# Designing a nanobody against p2-like prophage tail protein X

The target is p2-like prophage tail protein X from Novispirillaceae.

Target sequence: MRTYAVDQDGIRLDRVVLDAYGTLAGAYEAVIEANPGLAGRIQALMAGDVVNLPSLPNPVQGAALPQRLFD

Starting nanobody, numbered sequentially along the chain: QVQLQESGGGLEQAGDSLRLSCAASGLTFSTSRFGWFRQAPGKEREFVAYITSINGITYYTNSVKGRFTISRDNAKNTVYLQMNSLKPEDTAVYYCARRKTYSNFIDDADPYYWGQGTQVTVSS

Modelled complex:
């Protein structure tokens, strides 16, 4: 399982999932289930949120991941 | 060159509080990002808390939210972990870590400089 640190307000969970896995299919539901505390904010995450990213079978390779943490 | 020295570990009872310190040298402290990780016997090292440099944004693993607080003192080049309401599950070696690169991922596989670790033992 990987951990993603949200570094600015208004980040959408579906964008985080797409960046991390390369697809929403099967991944989005898995991430929502792994992060019950985020359910009310999935359209606009907050700086300081931590997103747990479960390991999934057959993830899409080569997904573009953010390479910087905001400061 | 980069050196991180943890202190403050010890044997505690469940419900107690403890503050860990991490003295950092050999780097530009104020622009660095830091984390606390822990490794329990027989387990992989896991993320506990993380703090950014300029904004001071803090992050916590779910099992410690509301109980642990990471902070930094740029004047003293020191990072702290305040640990309240300790539980036996918190028993581990605690490592201070300084981030080498910029990334939104904060796993132990990412590039960090690591301290030597300080033991925290919480008995029931």
């Amino acid at each position: 399982m990987r951990t993603y640190a949200v570094d600015q307000d208004g980040i959408r969970l579906d964008r985080v999932v797409l960046d991390a896995y390369g697809t929403l299919a099967g991944a989005y539901e898995a991430v929502i289930e792994a992060n019950p505390g985020l359910a009310g904010r999935i359209q606009a995450l907050m700086a300081g949120d931590v997103v747990n990213l479960p390991s999934l079978p057959n993830p899409v390779q080569g997904a573009a991941l953010p390479q910087r943490l905001f400061d | 060159q980069v050196q991180l020295q943890e202190s403050g570990g010890g044997l505690e009872q469940a419900g107690d509080s403890l503050r860990l310190s991490c003295a950092a040298s050999g780097l530009t402290f104020s622009t660095s990002r830091f984390g606390w990780f822990r490794q329990a016997p027989g387990k992989e090292r896991e993320f506990v808390a993380y703090i950014t440099s300029i904004n001071g944004i803090t992050y916590y693993t779910n099992s410690v939210k509301g109980r642990f607080t990471i902070s930094r003192d740029n004047a003293k080049n020191t990072v702290y972990l305040q640990m309240n309401s300790l539980k036996p599950e918190d028993t581990a070696v605690y490592y201070c870590a300084r981030r080498k690169t910029y990334s939104n991922f904060i796993d132990d596989a990412d590039p960090y400089y690591w301290g030597q670790g300080t033991q925290v033992t919480v008995s029931s």

All structures and all shifts in binding described here are computed predictions, and none has been checked by experiment.

## Around the ends of the target chain

Round 1 applies I54V+Y102R+S103N to the starting nanobody, the first parent sequence. In CDR2, Ile54 rests against target Asp71. In CDR3, Tyr102 lies against target Arg68 and shares a backbone hydrogen bond with it, while Ser103 grazes target residues 66 to 69. Computed binding goes down. The variant cannot be placed reliably on the target, so contacts do not show which mutation is responsible.

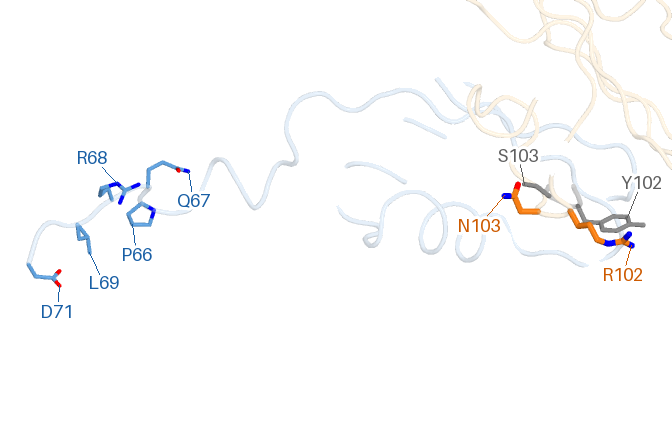
Y102R+S103N near target Pro66 to Leu69 and Asp71, with old side chains gray, new ones orange and target residues blue. Dashes in these pictures mark polar contacts in a single prediction; the text follows the consensus of the predictions, so the two can differ.

Round 2 tries R33S+I57S+D107P. Arg33 in CDR1 touches target Leu69 and forms a salt bridge with target Asp71, and Ile57 in CDR2 meets target Ala47. Asp107 in CDR3 lies against target Arg2 and hydrogen-bonds to the backbone of target Thr3. The variant ranks lower, with no dependable model of the complex. Losing either charged side chain could account for this.

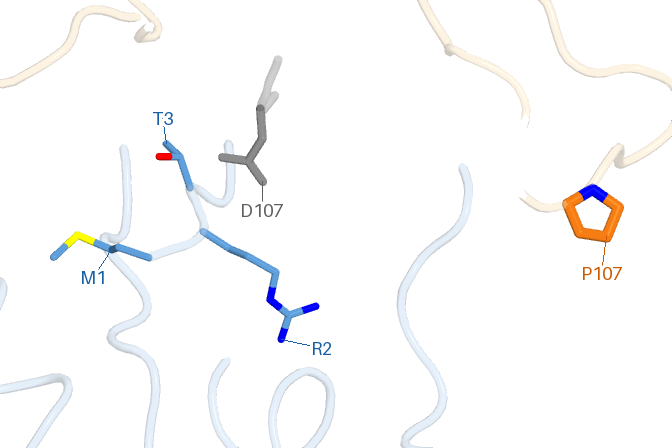
D107P overlaid on the parent's pose, beside target Met1, Arg2 and Thr3.

## The middle of CDR3

Round 3 makes the single mutation N104P. Asn104 contacts target Tyr4 and Leu69, pairs backbone to backbone with target Ala5, and uses its side chain to hydrogen-bond to that backbone and to target Asp7. Predicted binding is weaker, and the docking is uncertain. Proline has no polar side chain and restricts the loop's shape, either of which may matter.

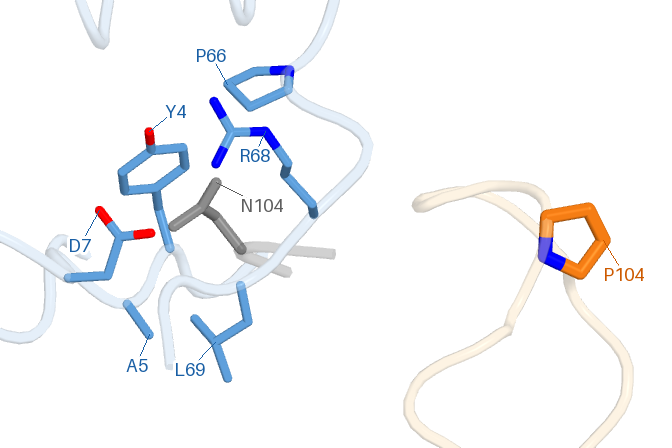
N104P superimposed on the parent's pose, near target Tyr4, Ala5, Asp7 and Leu69.

Round 4 combines S53D+I54V+F105Y. In CDR2, Ser53 hydrogen-bonds to target Asp71, which Ile54 also touches. In CDR3, Phe105 sits against target Arg2, Tyr4, Leu53 and Leu65. Computed binding goes up sharply, and this variant becomes the parent sequence.

Tyr105 retains contact with target Arg2, Tyr4 and Leu53 and adds a hydrogen bond to target Asp19, while framework Phe47 now reaches target Val50. Asp53 and Val54 have no stable partners, and Tyr102 stops leaning on target Arg68, so the binder seems to rely less on the C-terminal tail. Tyrosine plausibly helps by keeping the ring and offering a hydroxyl to a nearby carboxylate, although the three mutations are not tested separately.

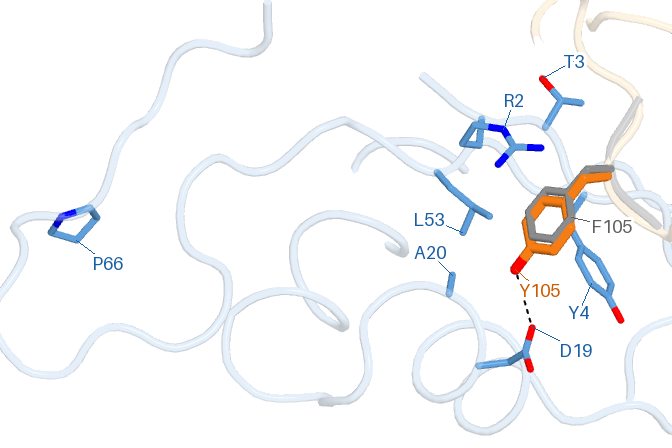
F105Y among target Arg2, Tyr4, Asp19, Ala20 and Leu53.

Round 5 repeats N104P in the new parent sequence, where Asn104 still touches target Tyr4 and bonds to target Ala5 and Asp7. The variant is predicted to bind more weakly. Proline preserves the Tyr4 contact and the backbone pairing with Ala5, but the side-chain hydrogen bonds disappear, as does a salt bridge from binder Asp110 to target Arg2. This suggests that the asparagine amide contributes something backbone pairing cannot replace.

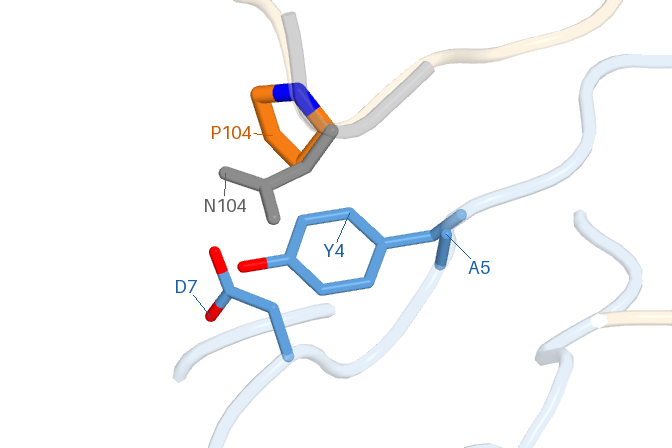
N104P beside target Tyr4, Ala5 and Asp7.

## The side chains facing target Arg2

Round 6 introduces D110E, lengthening the CDR3 side chain that forms the salt bridge with target Arg2. The variant ranks higher and is carried forward as the parent sequence. Glu110 keeps the bridge, while a hydrogen bond from binder Tyr102 to target Asp7 and a salt bridge from binder Asp107 to target Arg2 are lost. Glutamate may reach the arginine more comfortably, but the contacts alone do not explain the gain.

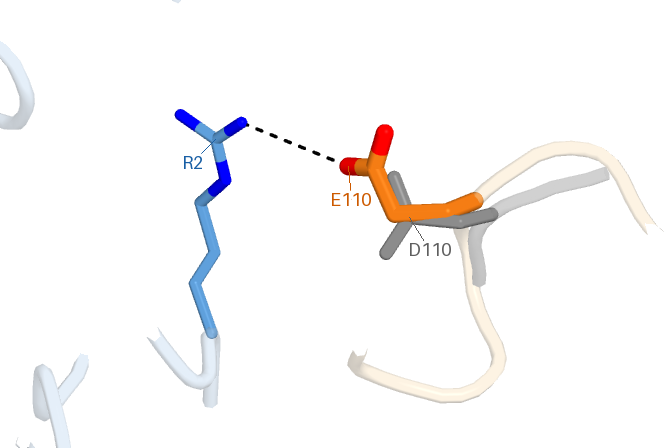
D110E next to target Arg2.

Round 7 tests I57V+D107E+E110Q. Ile57 only skims target Asp7, Ala47 and Gly48. Asp107 fits against target Arg2 and Thr3 and bonds to the latter's backbone, and Glu110 pairs with target Arg2. Predicted binding is far weaker, and no clear binding geometry emerges. Glutamine cancels the charge needed for a salt bridge, and the longer side chain at 107 may overshoot its backbone partner.

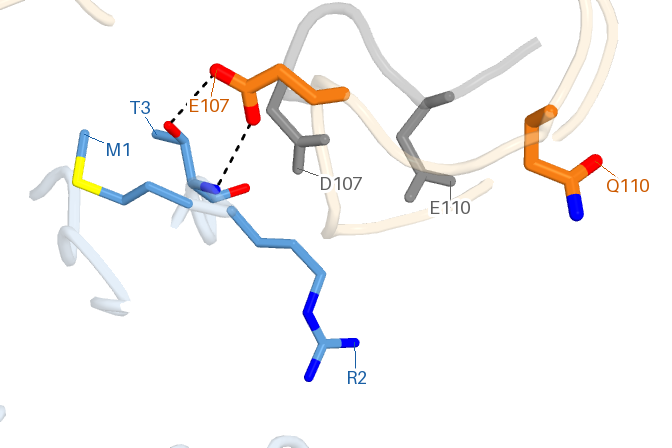
D107E+E110Q with target Met1, Arg2 and Thr3.

In round 8, D107G alone replaces the aspartate that meets target Arg2 and Thr3. Computed binding goes down steeply, leaving no trustworthy pose. Glycine offers no side chain for packing or hydrogen bonding, and its flexibility may also loosen the loop.

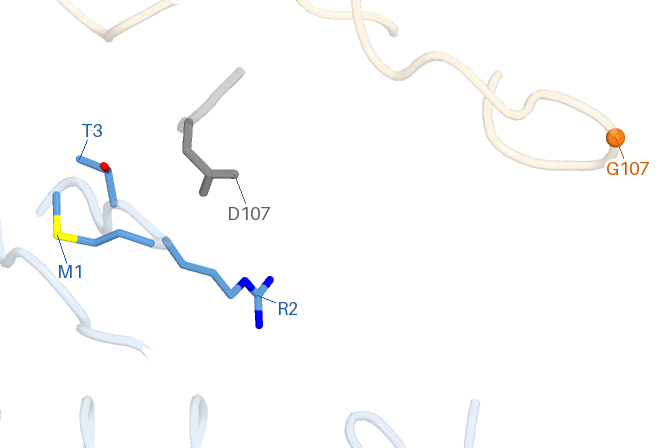
D107G laid over the parent's pose, near target Met1, Arg2 and Thr3.

## CDR2 and CDR3 along the target's strands

Round 9 makes T58R in CDR2, where Thr58 just brushes target Gly48. Predicted binding is essentially unchanged, and the parent sequence is retained. Arg58 makes the same marginal contact, which suggests that its added bulk and charge stay outside the interface.

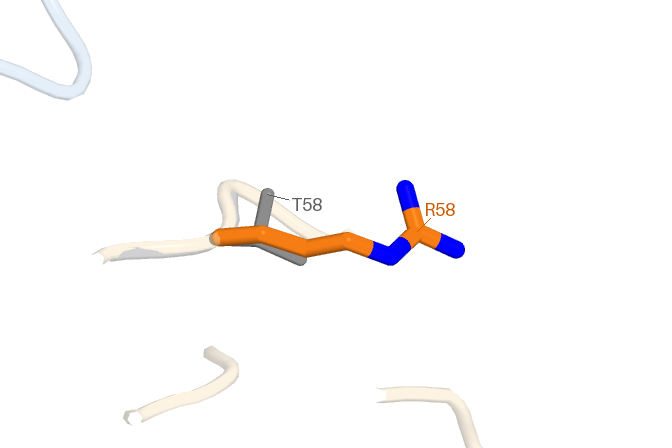
T58R, with no target residue near enough to be drawn.

Round 10 brings together N104V+Y105H+D107P. Asn104 bonds to target Ala5 and Asp7, and Asp107 to target Thr3. Tyr105 nestles among target Arg2, Tyr4, Ala20 and Leu53, with hydrogen bonds to target Asp19 and the Ala20 backbone. The variant ranks far lower, and its placement is unresolved. Valine and proline cannot make side-chain hydrogen bonds, and histidine is probably too short to reach the tyrosine's polar partners.

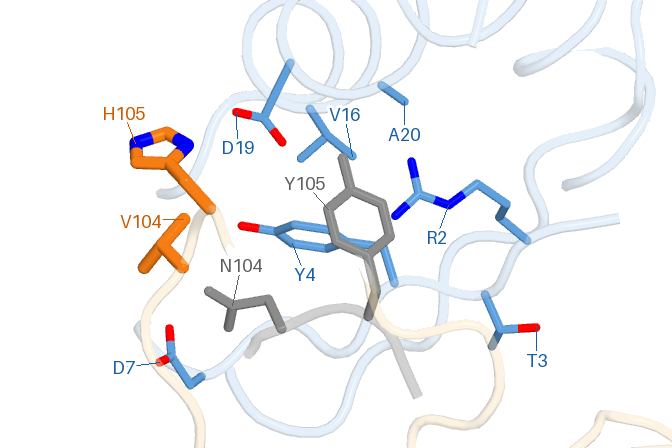
N104V+Y105H overlaid on the parent's pose, among target Arg2, Tyr4, Asp7, Asp19 and Ala20.

Round 11 turns to CDR2 with Y59R. Tyr59 lies across target Ala5, Val6, Gly48 and Val50 and hydrogen-bonds to the Val6 backbone. This variant is predicted to bind much more weakly. There is no reliable complex to inspect, but a flexible, charged arginine seems poorly suited to a patch of small nonpolar residues that a flat ring can cover.

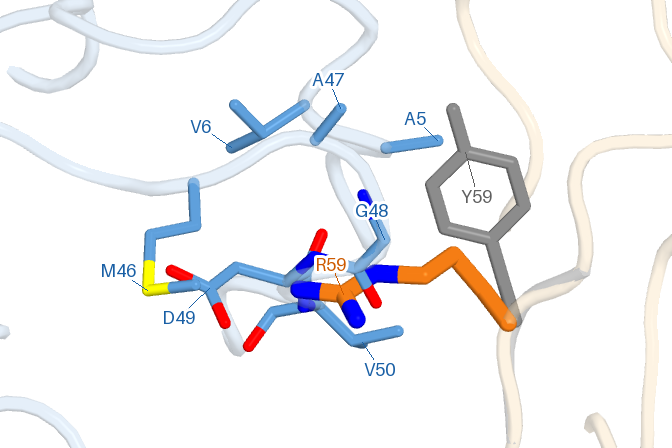
Y59R placed on the parent's pose, beside target Ala5, Val6, Gly48 and Val50.

Round 12 applies I57L+Y59F+Y105L. Ile57 is at the rim near target Ala47, Tyr59 bonds to target Val6, and Tyr105 bonds to target Asp19 and Ala20. Computed binding falls a long way, and the new contacts are uncertain. Both tyrosine hydroxyls are gone, along with the ring at 105, so hydrophobic character alone appears insufficient, though the separate effects are unknown.

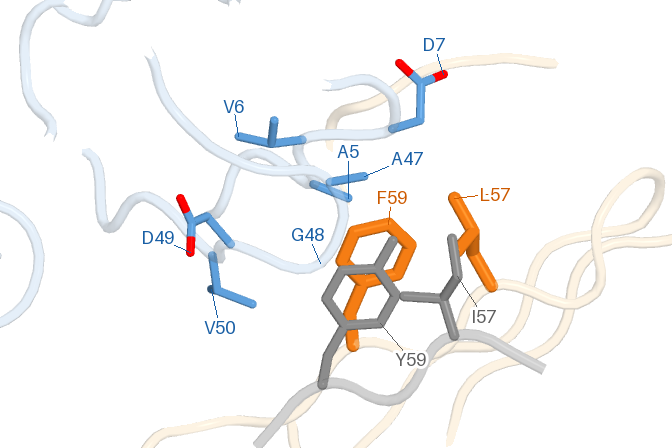
I57L+Y59F near target Ala5 to Asp7 and Ala47 to Val50.

Round 13 tries I57H+N104R+Y105W. These replace the isoleucine bordering target Ala47, the asparagine bonded to target Ala5 and Asp7, and the tyrosine spanning target Tyr4 and Asp19. The design ranks much lower and has no well-defined pose. Arginine might seem a natural partner for target Asp7, but it and tryptophan may be too large to preserve the close fit of CDR3.

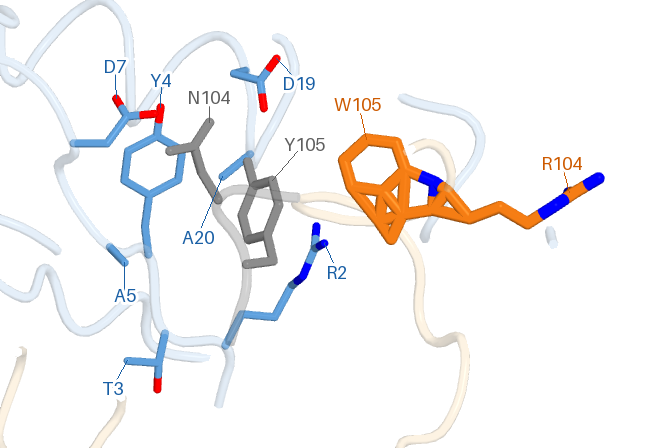
N104R+Y105W superimposed on the parent's pose, with target Tyr4, Ala5, Asp7 and Asp19.

## CDR3 beside target Thr3 and Asp19

Round 14 makes D107N, exchanging the carboxylate beside target Arg2 and Thr3 for an amide of similar size. Predicted binding is weaker. Asn107 still touches Arg2 and bonds to the Thr3 backbone, but no longer packs against Thr3. Binder Glu110 loses its salt bridge, while binder Tyr102 regains its bond to target Asp7. The loss is milder than with glycine, suggesting that both the shape and the charge of aspartate count.

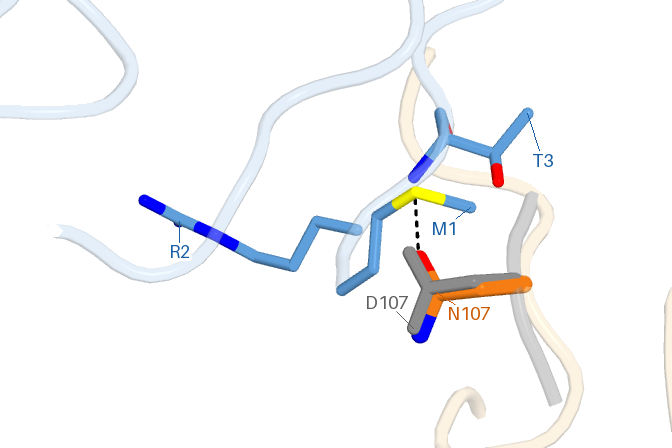
D107N alongside target Met1, Arg2 and Thr3.

Round 15 tests G56D+Y105F+Y112W. Neither Gly56 in CDR2 nor Tyr112 in CDR3 touches the target consistently, whereas Tyr105 bonds to target Asp19 and Ala20. Computed binding goes down.

Asp56 and Trp112 also lack stable partners. Phe105 keeps target Arg2, Tyr4 and Leu53 but loses Asp19 and Ala20. Binder Asn104 trades its side-chain bonds to target Ala5 and Asp7 for a bond to target Tyr4, and binder Phe47 leaves target Thr3. Together with round 4, this points to the hydroxyl at 105, although neither round isolates it.

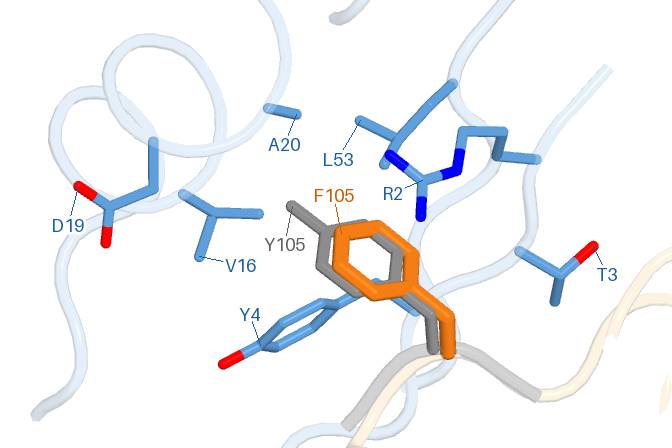
Y105F among target Arg2, Tyr4, Asp19, Ala20 and Leu53.

## The surface around target Tyr4 and Ala5

Round 16 combines Y59L+N104S+E110F. Tyr59 covers the patch around target Val6, Asn104 bonds to target Ala5 and Asp7, and Glu110 pairs with target Arg2. The variant ranks far below the parent sequence and cannot be docked with confidence. Leucine lacks the ring and hydroxyl, serine has less reach, and phenylalanine has no charge, so any of them could contribute.

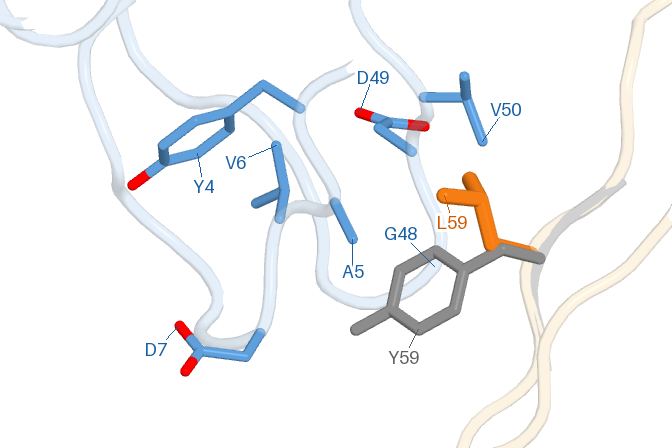
Y59L laid over the parent's pose, near target Ala5, Val6, Gly48 and Val50.

Round 17 introduces I57L+Y59R+I106M. Ile57 skims target Ala47, and Tyr59 bonds to target Val6. Ile106 in CDR3 rests on target Thr3 and Ala5 and pairs its backbone with that of Thr3. Predicted binding is much weaker, with no settled pose. Y59R alone causes a large loss in round 11, so this result says little about the other two mutations.

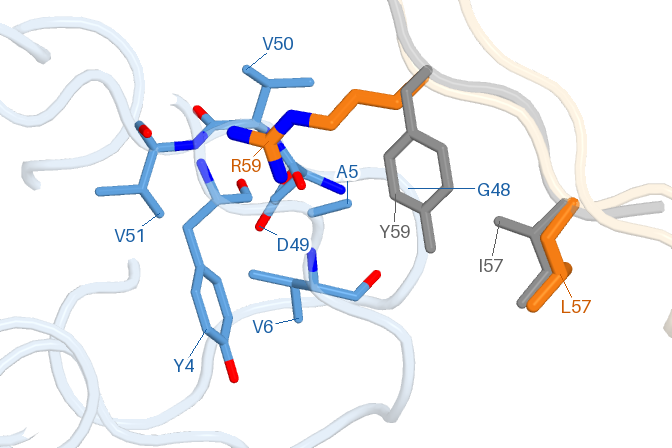
I57L+Y59R overlaid on the parent's pose, beside target Tyr4 to Val6 and Gly48 to Val51.

In round 18, Y105R replaces the tyrosine that lies among target Arg2, Tyr4 and Leu53 and bonds to target Asp19 and Ala20. Computed binding drops sharply, and the new contacts cannot be assigned. Arginine could in principle pair with Asp19, but it gives up the aromatic ring and may be repelled by target Arg2.

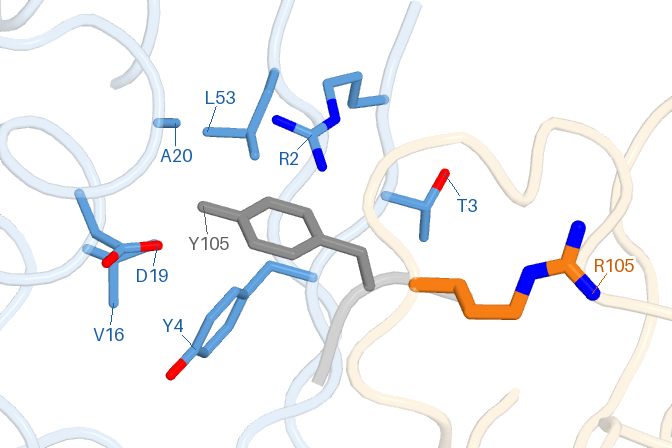
Y105R placed on the parent's pose, among target Arg2, Tyr4, Asp19 and Leu53.

Round 19 makes Y59N at the ring covering target Ala5, Val6, Gly48 and Val50. The variant is predicted to bind more weakly. Asn59 still touches target Ala5 and Gly48 and hydrogen-bonds to the backbones of target Val6, Gly48 and Asp49. Its packing against both valines is lost, however, and binder Phe47 leaves target Thr3. The added hydrogen bonds apparently do not repay the lost nonpolar contact.

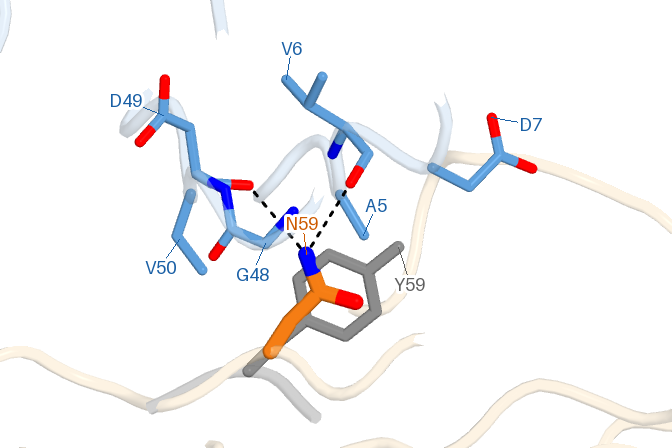
Y59N with target Ala5, Val6, Gly48, Asp49 and Val50.

## The interface as a whole

The best design is the parent sequence established in round 6. It carries S53D+I54V+F105Y+D110E, ranks far higher than the starting nanobody, and has a confidently modelled interface.

Final sequence: QVQLQESGGGLEQAGDSLRLSCAASGLTFSTSRFGWFRQAPGKEREFVAYITDVNGITYYTNSVKGRFTISRDNAKNTVYLQMNSLKPEDTAVYYCARRKTYSNYIDDAEPYYWGQGTQVTVSS

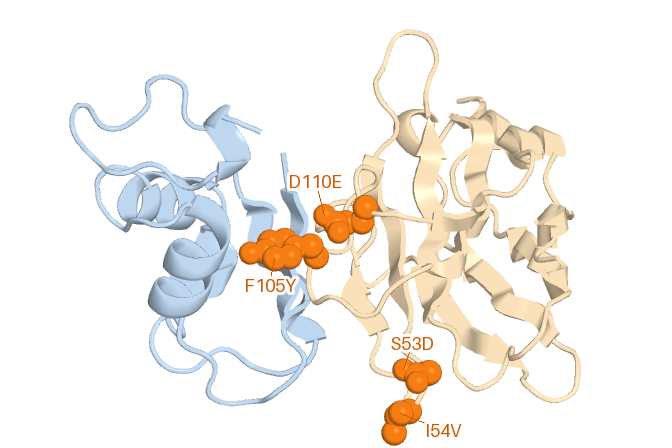
The final complex, with the target pale blue, the binder pale orange and the side chains that differ from the start shown as orange spheres.

The predictions favor a binder whose CDR3 runs along the target's N-terminal strand, with the backbones of binder Asn104 and Ile106 paired to target Ala5 and Thr3. Position 104 suits a compact amide that also reaches target Asp7. Position 105 suits tyrosine, whose ring meets target Arg2, Tyr4 and Leu53 while its hydroxyl reaches the target helix at Asp19 and Ala20. Near target Arg2, acidic side chains are preferred: a short aspartate at 107 and a longer glutamate at 110. Outside CDR3, Tyr59 supplies a ring for the patch around target Val6 and Val50, and framework Phe47 rests on target Thr3 and Val50.

The predictions disfavor proline at binder position 104, glycine or a neutral amide at 107, arginine in place of Tyr59 or Tyr105, and trading the ring at 59 for extra hydrogen bonds. Position 58 tolerates arginine without benefit, and steady contact with the target's C-terminal tail appears unnecessary.